Interviewer: The target is a helix-turn-helix transcriptional regulator from Streptomyces.

Target sequence: MAALTDHATRQLTLLGALVTQRRRALNFSSKEKAAEACGLSHVPYRNVEGGRPVSESTYAKIETRFGFEPGSCQAVLAGADSIKLTDGTELIAGGQISRPSFDEMTDALKQAITSAARLTAPNLTLGQTDELTDEVVKELQRRGILPSGS

Starting minibinder: SYQEQKDQDFFDVMYTLLKFFGPYLTFEEGKDILYLFAKRLLKLSKKELEEFVERVAKAALKEYKKNQ

Co-folded model of the target and the binder:
């Protein structure tokens, strides 16, 4: 009983902190303006930032306006320690928005390309597969999408 | 099947482009990258490659928007 209550309070507090951080990152000058932008009255919005539970529809309105993946608020209440944003980054405790580094983006792409190449053309050598992934990365660099080396 | 695996593998590449590179790429640029990759692996005519890329890219975009 006490442990469940402490956990639920901790997760509600965390969610309130994450919503507060996102409001500041989106440059809303007040909680009242953020609530209005979400299509919410002021009390339910203030309850969320204050670590109090609100309805699923209130969380959904915040998720939509703040660019959270749908269900992210409930995921935090269930134990998650970050919110995934619809742009593919994560909002983490401490007020910082974490976007994948160019290295993480490149690694994800190389992994997907390597998997597809091995399944589609199993006669390719490892060296030929590496050449293919390098060609795609170089094309993204030529287009200015990925940084080039000095 | 072998055809379904090819569609899924190329779907995953396009989905990765949308998910991680979306802020930096237009959809048409993503298709160009997918075409470059598919051309190297698939023995298809230019018309067949363009149709394949369009089908796979549209499917990946639909799934990406569903998950936003």
């Amino acid at each position: 009983m006490a442990a469940l209550t402490d956990h639920a309070t901790r997760q509600l507090t965390l969610l309130g902190a994450l919503v507060t951080q996102r409001r500041r990152a989106l440059n809303f000058s007040s909680k009242e303006k953020a609530a209005e932008a979400c299509g919410l009255s002021h009390v339910p919005y203030r309850n969320v930032e204050g670590g109090r539970p609100v309805s699923e529809s209130t969380y959904a309105k915040i998720e939509t306006r703040f660019g959270f993946e749908p269900g992210s608020c409930q995921a935090v209440l269930a134990g998650a320690d970050s919110i995934k944003l619809t742009d593919g980054t994560e909002l983490i405790a401490g007020g910082q928005i974490s976007r994948p580094s160019f290295d993480e983006m490149t690694d994800a792409l190389k992994q997907a390309i390597t998997s597809a190449a091995r399944l589609t053309a199993p006669n390719l050598t490892l060296g030929q597969t590496d050449e293919l992934t390098d060609e795609v990365v170089k094309e993204l660099q030529r287009r200015g999408i990925l940084p080039s080396g000095s | 099947s072998y055809q379904e695996q090819k569609d899924q593998d190329f779907f995953d590449v396009m989905y990765t482009l949308l998910k991680f590179f979306g802020p930096y790429l237009t959809f048409e640029e993503g298709k160009d990258i997918l075409y470059l990759f598919a051309k190297r692996l698939l023995k298809l005519s230019k018309k067949e490659l363009e149709e394949f890329v369009e089908r796979v890219a549209k499917a990946a975009l639909k799934e990406y928007k569903k998950n936003q």

Designer: Every structure and outcome here is a prediction from modelling the interface, not a measurement.

Interviewer: How does the first candidate, L17Y/Q68S, fare?

Designer: The modelled interface deteriorates sharply. Binder L17, in helix 1, rests against target L109, while Q68 at the binder's end has no lasting contact. Tyrosine may be too bulky and polar for that leucine pairing, but the candidate has no reliable pose and the mutations cannot be separated.

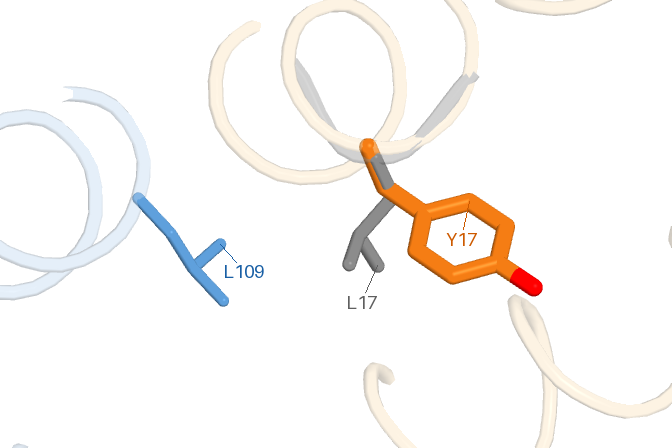
L17Y overlaid on the earlier pose near target L109, with the old side chain gray, the new one orange and target residues blue. Each close-up shows one of several predicted models, with close polar atoms joined by dashes; the description keeps to bonds found in a majority of the models.

Interviewer: What about L42M?

Designer: It is far inferior by the score. Binder L42, in the loop after helix 2, only grazes target T120, yet with methionine the binder cannot be placed with confidence. So marginal a contact does not explain the loss.

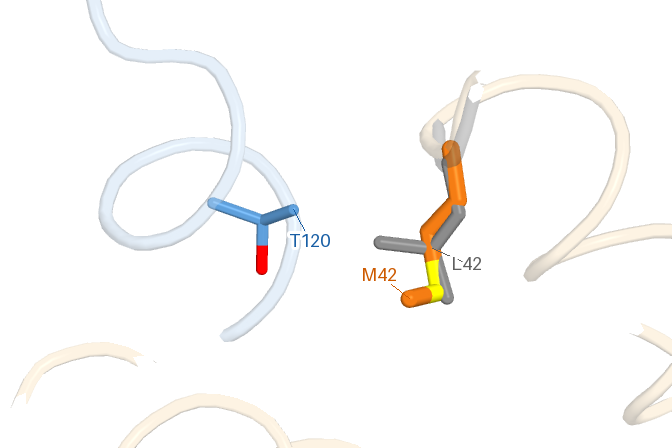
L42M superimposed on the earlier pose beside target T120.

Interviewer: And D32N, in helix 2?

Designer: That is predicted to destabilize the complex greatly. Binder D32 forms a salt bridge with target R143. Asparagine is nearly the same size but neutral, so the missing charge is the likely reason no dependable pose emerges.

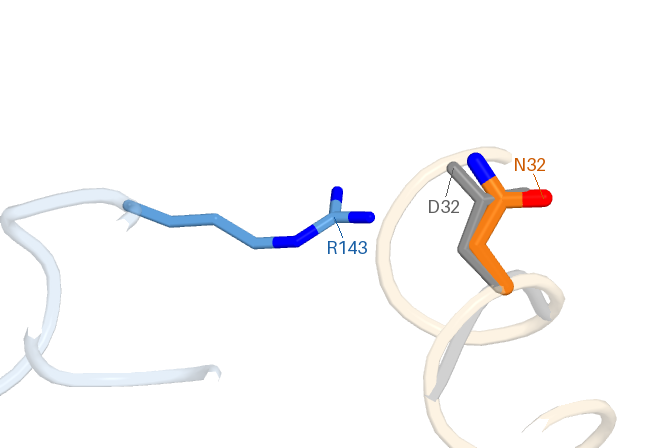
D32N placed on the earlier pose next to target R143.

Interviewer: What does R40T do?

Designer: It underperforms badly in silico, leaving the pose uncertain. Binder R40, in helix 2, lies along target L132 and pairs its charge with target E135. Short, uncharged threonine cannot form that salt bridge and probably lacks the reach for the packing.

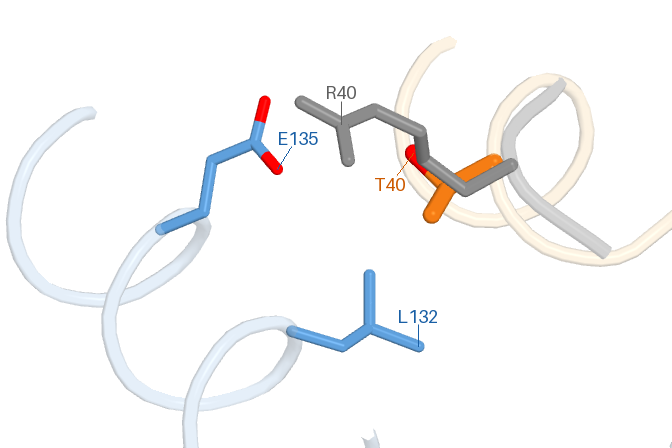
R40T on the earlier pose, with target L132 and E135.

Interviewer: How about I33R/Y64F?

Designer: The modelled interface deteriorates severely, with no trustworthy placement. Binder I33, in helix 2, sits against target E139 and L140, whereas binder Y64, in helix 3, makes no consistent contact. Burying a long, charged arginine beside a leucine could be costly, though Y64F may contribute.

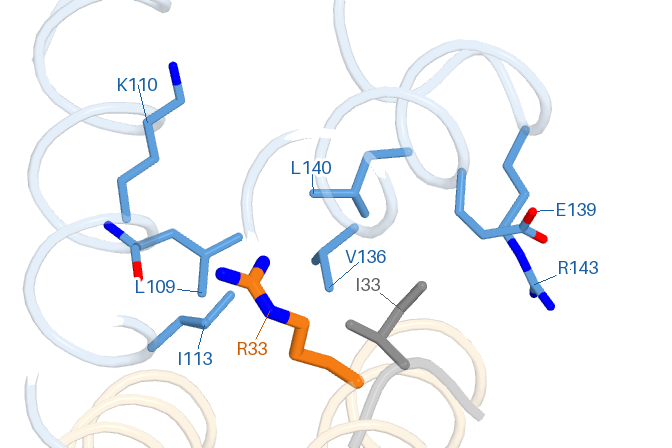
I33R overlaid on the earlier pose among target V136, E139, L140 and R143.

Interviewer: What happens with D9F?

Designer: By the score it is much inferior, so the starting design remains the baseline. Binder D9, in helix 1, touches target A116 and L119. Those neighbours are hydrophobic, but a rigid ring may not fit among them. Without a credible pose, that remains a guess.

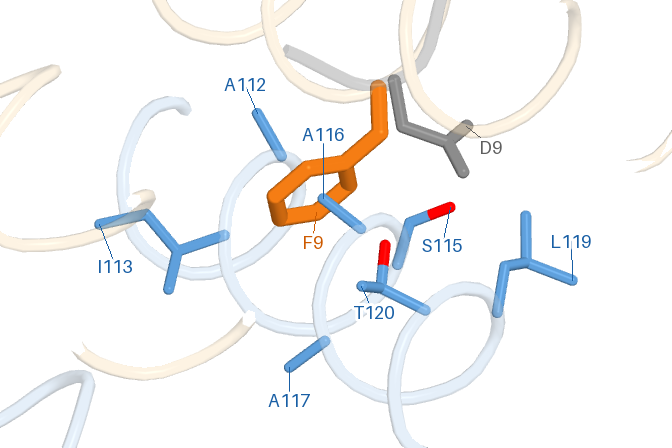
D9F set on the earlier pose near target S115, A116 and L119.

Interviewer: And D9K, at the same position?

Designer: The modelled interface improves greatly, and this becomes the baseline. Lysine retains target A116 and L119, and adds packing and a hydrogen bond with target S115. Its flexible carbon chain probably suits this surface better than a short acid. Elsewhere, binder Y2 reaches target L119, binder F10 moves from target T120 to A116, and binder F37 trades target A116 for V136.

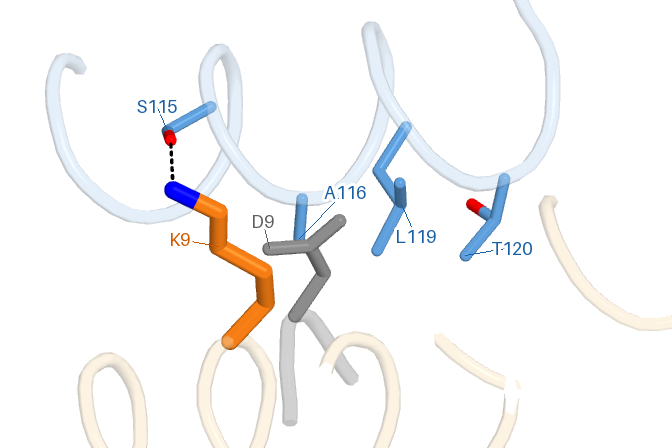
D9K with target S115, A116, L119 and T120.

Interviewer: Where does R40K land?

Designer: It is about level in silico, so the baseline keeps arginine. Lysine preserves both the packing on target L132 and the salt bridge to target E135, although the pose shifts and binder L41 loses target A116. Together with the threonine result, this suggests the position needs length and positive charge.

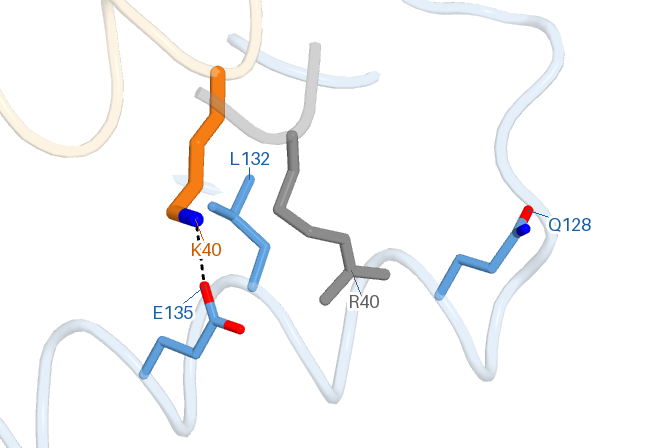
R40K beside target Q128, L132 and E135.

Interviewer: What comes of F20V?

Designer: It is predicted to destabilize the complex. The ring of binder F20, in helix 1, spans target P100, M105 and A108, while valine reaches only M105. The smaller side chain appears to leave part of this hydrophobic patch uncovered.

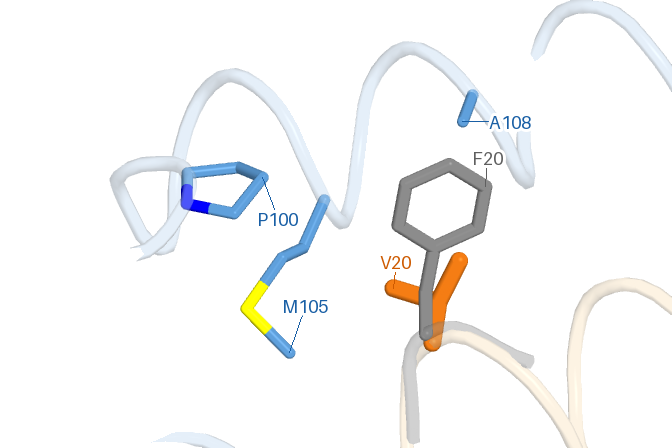
F20V facing target P100, M105 and A108.

Interviewer: How does L41M compare?

Designer: It underperforms the baseline in silico. Binder L41, at the end of helix 2, nestles against target A116, A117 and L132. Methionine exchanges target A116 for A121, and binder F37 switches from target V136 back to A116. Compact, branched leucine may simply match the space better.

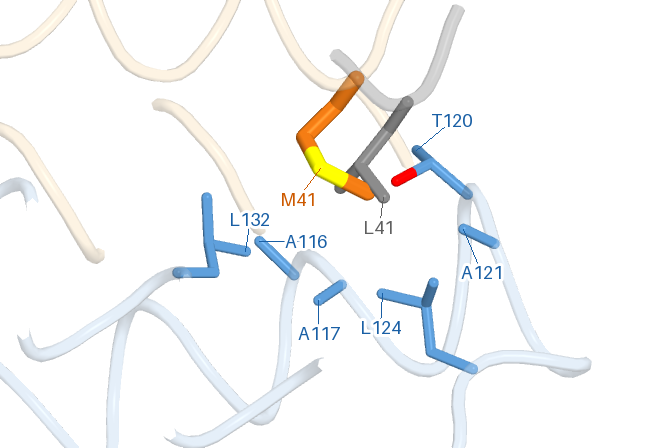
L41M among target A116, A117, A121 and L132.

Interviewer: What about E29F/Y64S?

Designer: The modelled interface deteriorates drastically, and no clear pose remains. Binder E29, in helix 2, only brushes target R143 and I145, and binder Y64 has no stable partner on the target. The new ring might crowd the interface, or serine might weaken the binder's helix 3, but the contacts do not settle it.

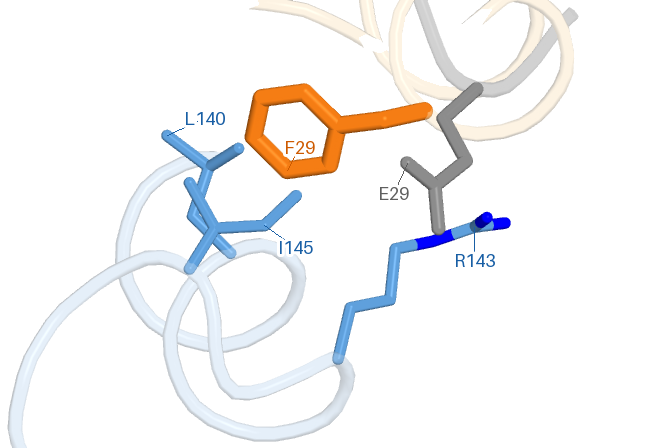
E29F superimposed on the earlier pose near target L140, R143 and I145.

Interviewer: And F10V, in helix 1?

Designer: That candidate is inferior by the score. Binder F10 leans on target A116, whereas valine holds no steady contact, presumably because it is too short. Binder Y2 gains a hydrogen bond to the backbone of target L119, but binder Q5 loses that residue and binder F37 loses target V136.

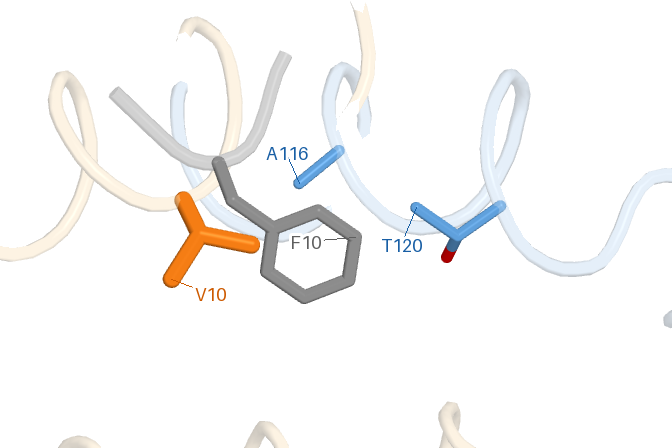
F10V alongside target A116 and T120.

Interviewer: What is the result for L25M?

Designer: It outperforms the baseline in silico and is carried forward with D9K. In the loop between binder helices 1 and 2, either side chain touches target I145. Binder E29 now packs there too, while binder F37 loses target V136. Methionine's flexibility may let the loop settle more comfortably, though its own contact shows no obvious gain.

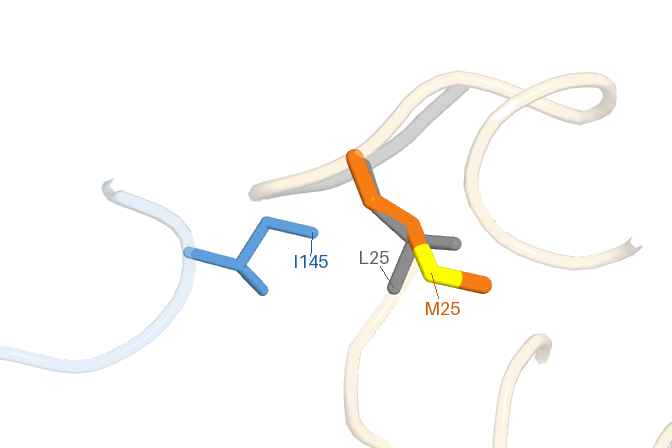
L25M near target I145, with the old binder overlaid on the new pose.

Interviewer: How does L36N turn out?

Designer: The modelled interface is about as good as before, and leucine stays. Binder L36, in helix 2, lies against target V136 and E139, and asparagine replaces that packing with a hydrogen bond to E139. As the pose shifts, binder F37 regains target V136, and packing on target R143 passes from binder D32 to I33. The gains and losses plausibly cancel.

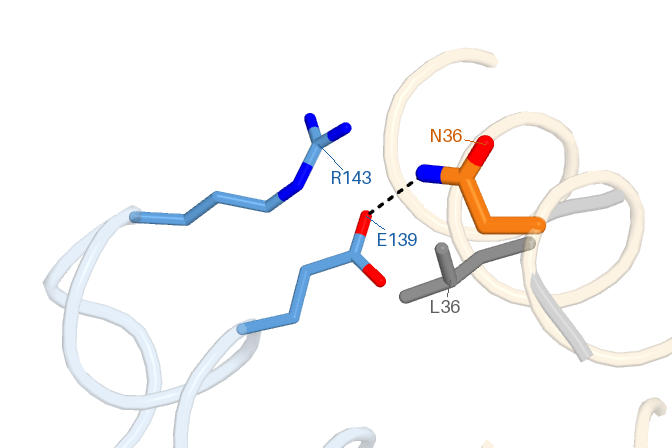
L36N with target E139 and R143, the old binder superimposed on the new pose.

Interviewer: What does L41Y give?

Designer: It is predicted to destabilize the complex strongly. Tyrosine keeps target A117 and L132 and reaches target A121 and L124, but gives up A116. Contact with target T120 also passes from binder L42 to F10. As with methionine, reaching farther seems a poor substitute for leucine's fit.

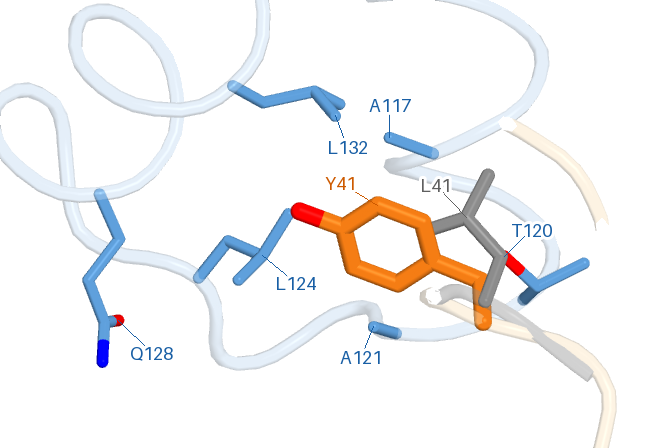
L41Y among target A117, A121, L124 and L132, with the old binder placed on the new pose.

Interviewer: And F21W?

Designer: The modelled interface deteriorates. Binder F21, in helix 1, sits in a hydrophobic cluster of target M105, L109, L140, I145 and L146. Tryptophan swaps target L140 for T106, and the pose shifts. Binder L17 and F37 gain contacts, but binder K9, F20 and Y24 lose target L119, P100 and F102, respectively. The larger ring probably nudges its neighbours out of position.

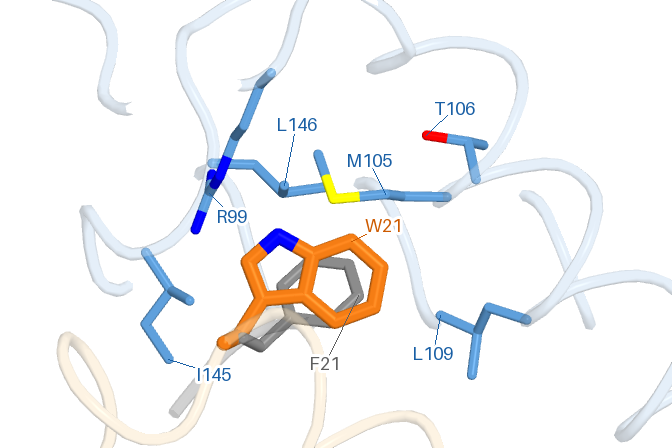
F21W near target M105, T106, L109, I145 and L146, with the old binder aligned to the new pose.

Interviewer: How does F20Y/F37I do?

Designer: It is superior by the score, and both mutations join the baseline. Binder Y20 covers target P100, M105 and A108, just as phenylalanine does. In helix 2, binder I37 keeps target I113 and touches V136 in place of L132. The benefit could come from that repacking, the added hydroxyl or both, since neither mutation appears alone.

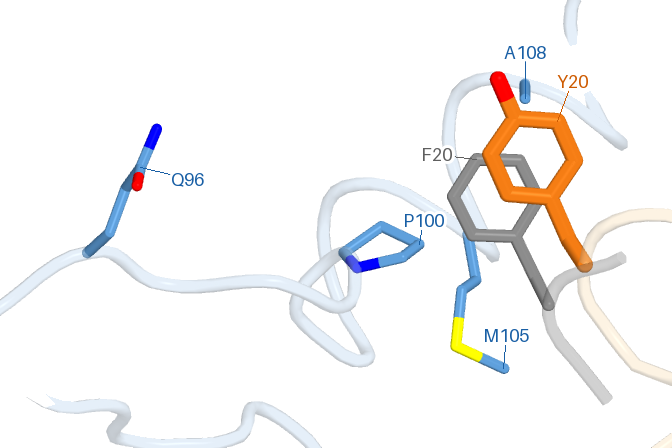
F20Y with target Q96, P100, M105 and A108.

Interviewer: What about K9L?

Designer: It roughly ties in silico, so lysine is retained. Leucine still lies against target S115, A116 and L119 but lacks the hydrogen bond, and binder Q5 loses target L119. This suggests that lysine's advantage over aspartate owes more to nonaromatic carbon packing, or to removing the acid, than to its positive charge or hydrogen bond.

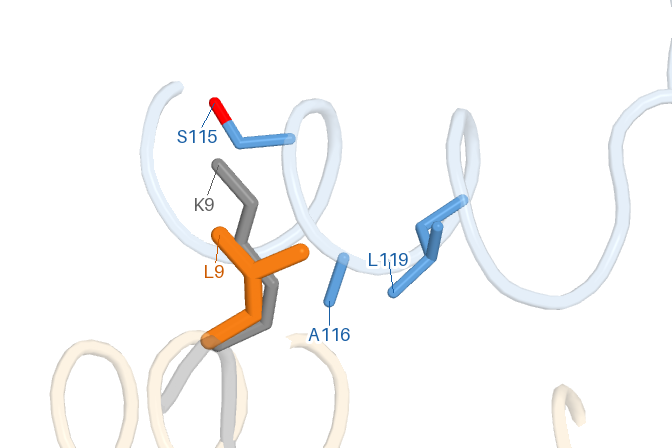
K9L beside target S115, A116 and L119.

Interviewer: And E29M?

Designer: The predicted stability is essentially unchanged, and the baseline stands. Glutamate and methionine both rest on target I145, so a flexible side chain seems sufficient at this spot, with or without a charge.

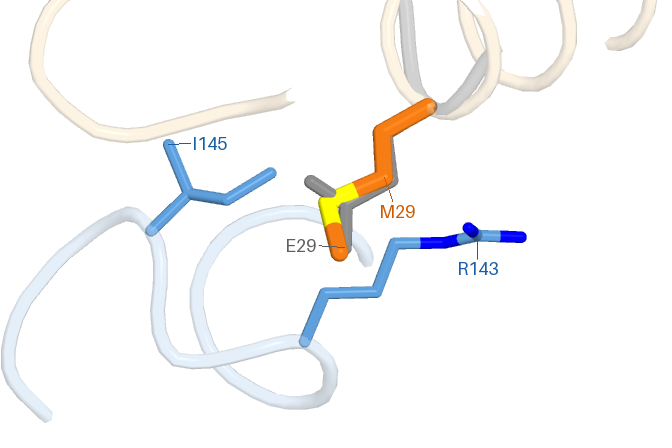
E29M next to target R143 and I145.

Interviewer: Which design is best overall?

Designer: The one carrying D9K/F20Y/L25M/F37I, which far outperforms the start in silico.

Final sequence: SYQEQKDQKFFDVMYTLLKYFGPYMTFEEGKDILYLIAKRLLKLSKKELEEFVERVAKAALKEYKKNQ

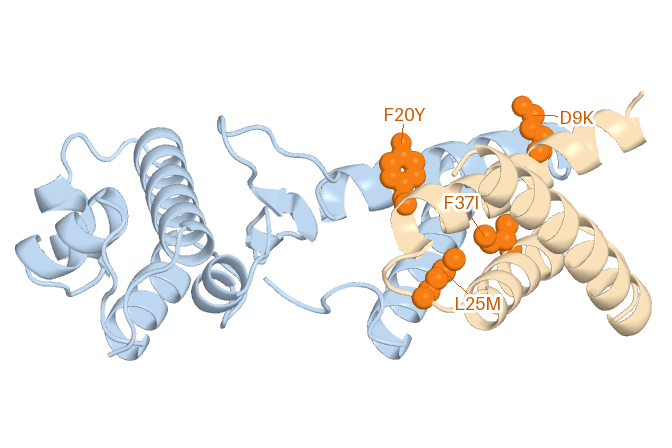
The whole final complex, with the target pale blue, the binder pale orange and side chains that differ from the start as orange spheres.

Interviewer: So what does this target want from a binder?

Designer: The predictions favor two helices presenting a closely fitted hydrophobic face, supported by salt bridges. On binder helix 1, that means lysine or leucine at 9 against target S115, A116 and L119, phenylalanine at 10 and 21, and an aromatic ring at 20 over target P100, M105 and A108. In the binder's loop, methionine at 25 is preferred beside target I145.

On binder helix 2, they favor an acid at 32 for target R143, a long positive side chain at 40 for target E135, and leucine at 41. Isoleucine at 37 is supported only together with tyrosine at 20. There is some freedom at 29 and 36, which accept methionine and asparagine, respectively.

In the binder, the predictions discourage removing either salt bridge, shrinking 10 or 20 to valine, enlarging 21, placing aspartate or phenylalanine at 9, and putting methionine at 41 or 42 or tyrosine at 41. Keeping binder L17 and I33 also looks prudent, though that evidence comes from paired mutations.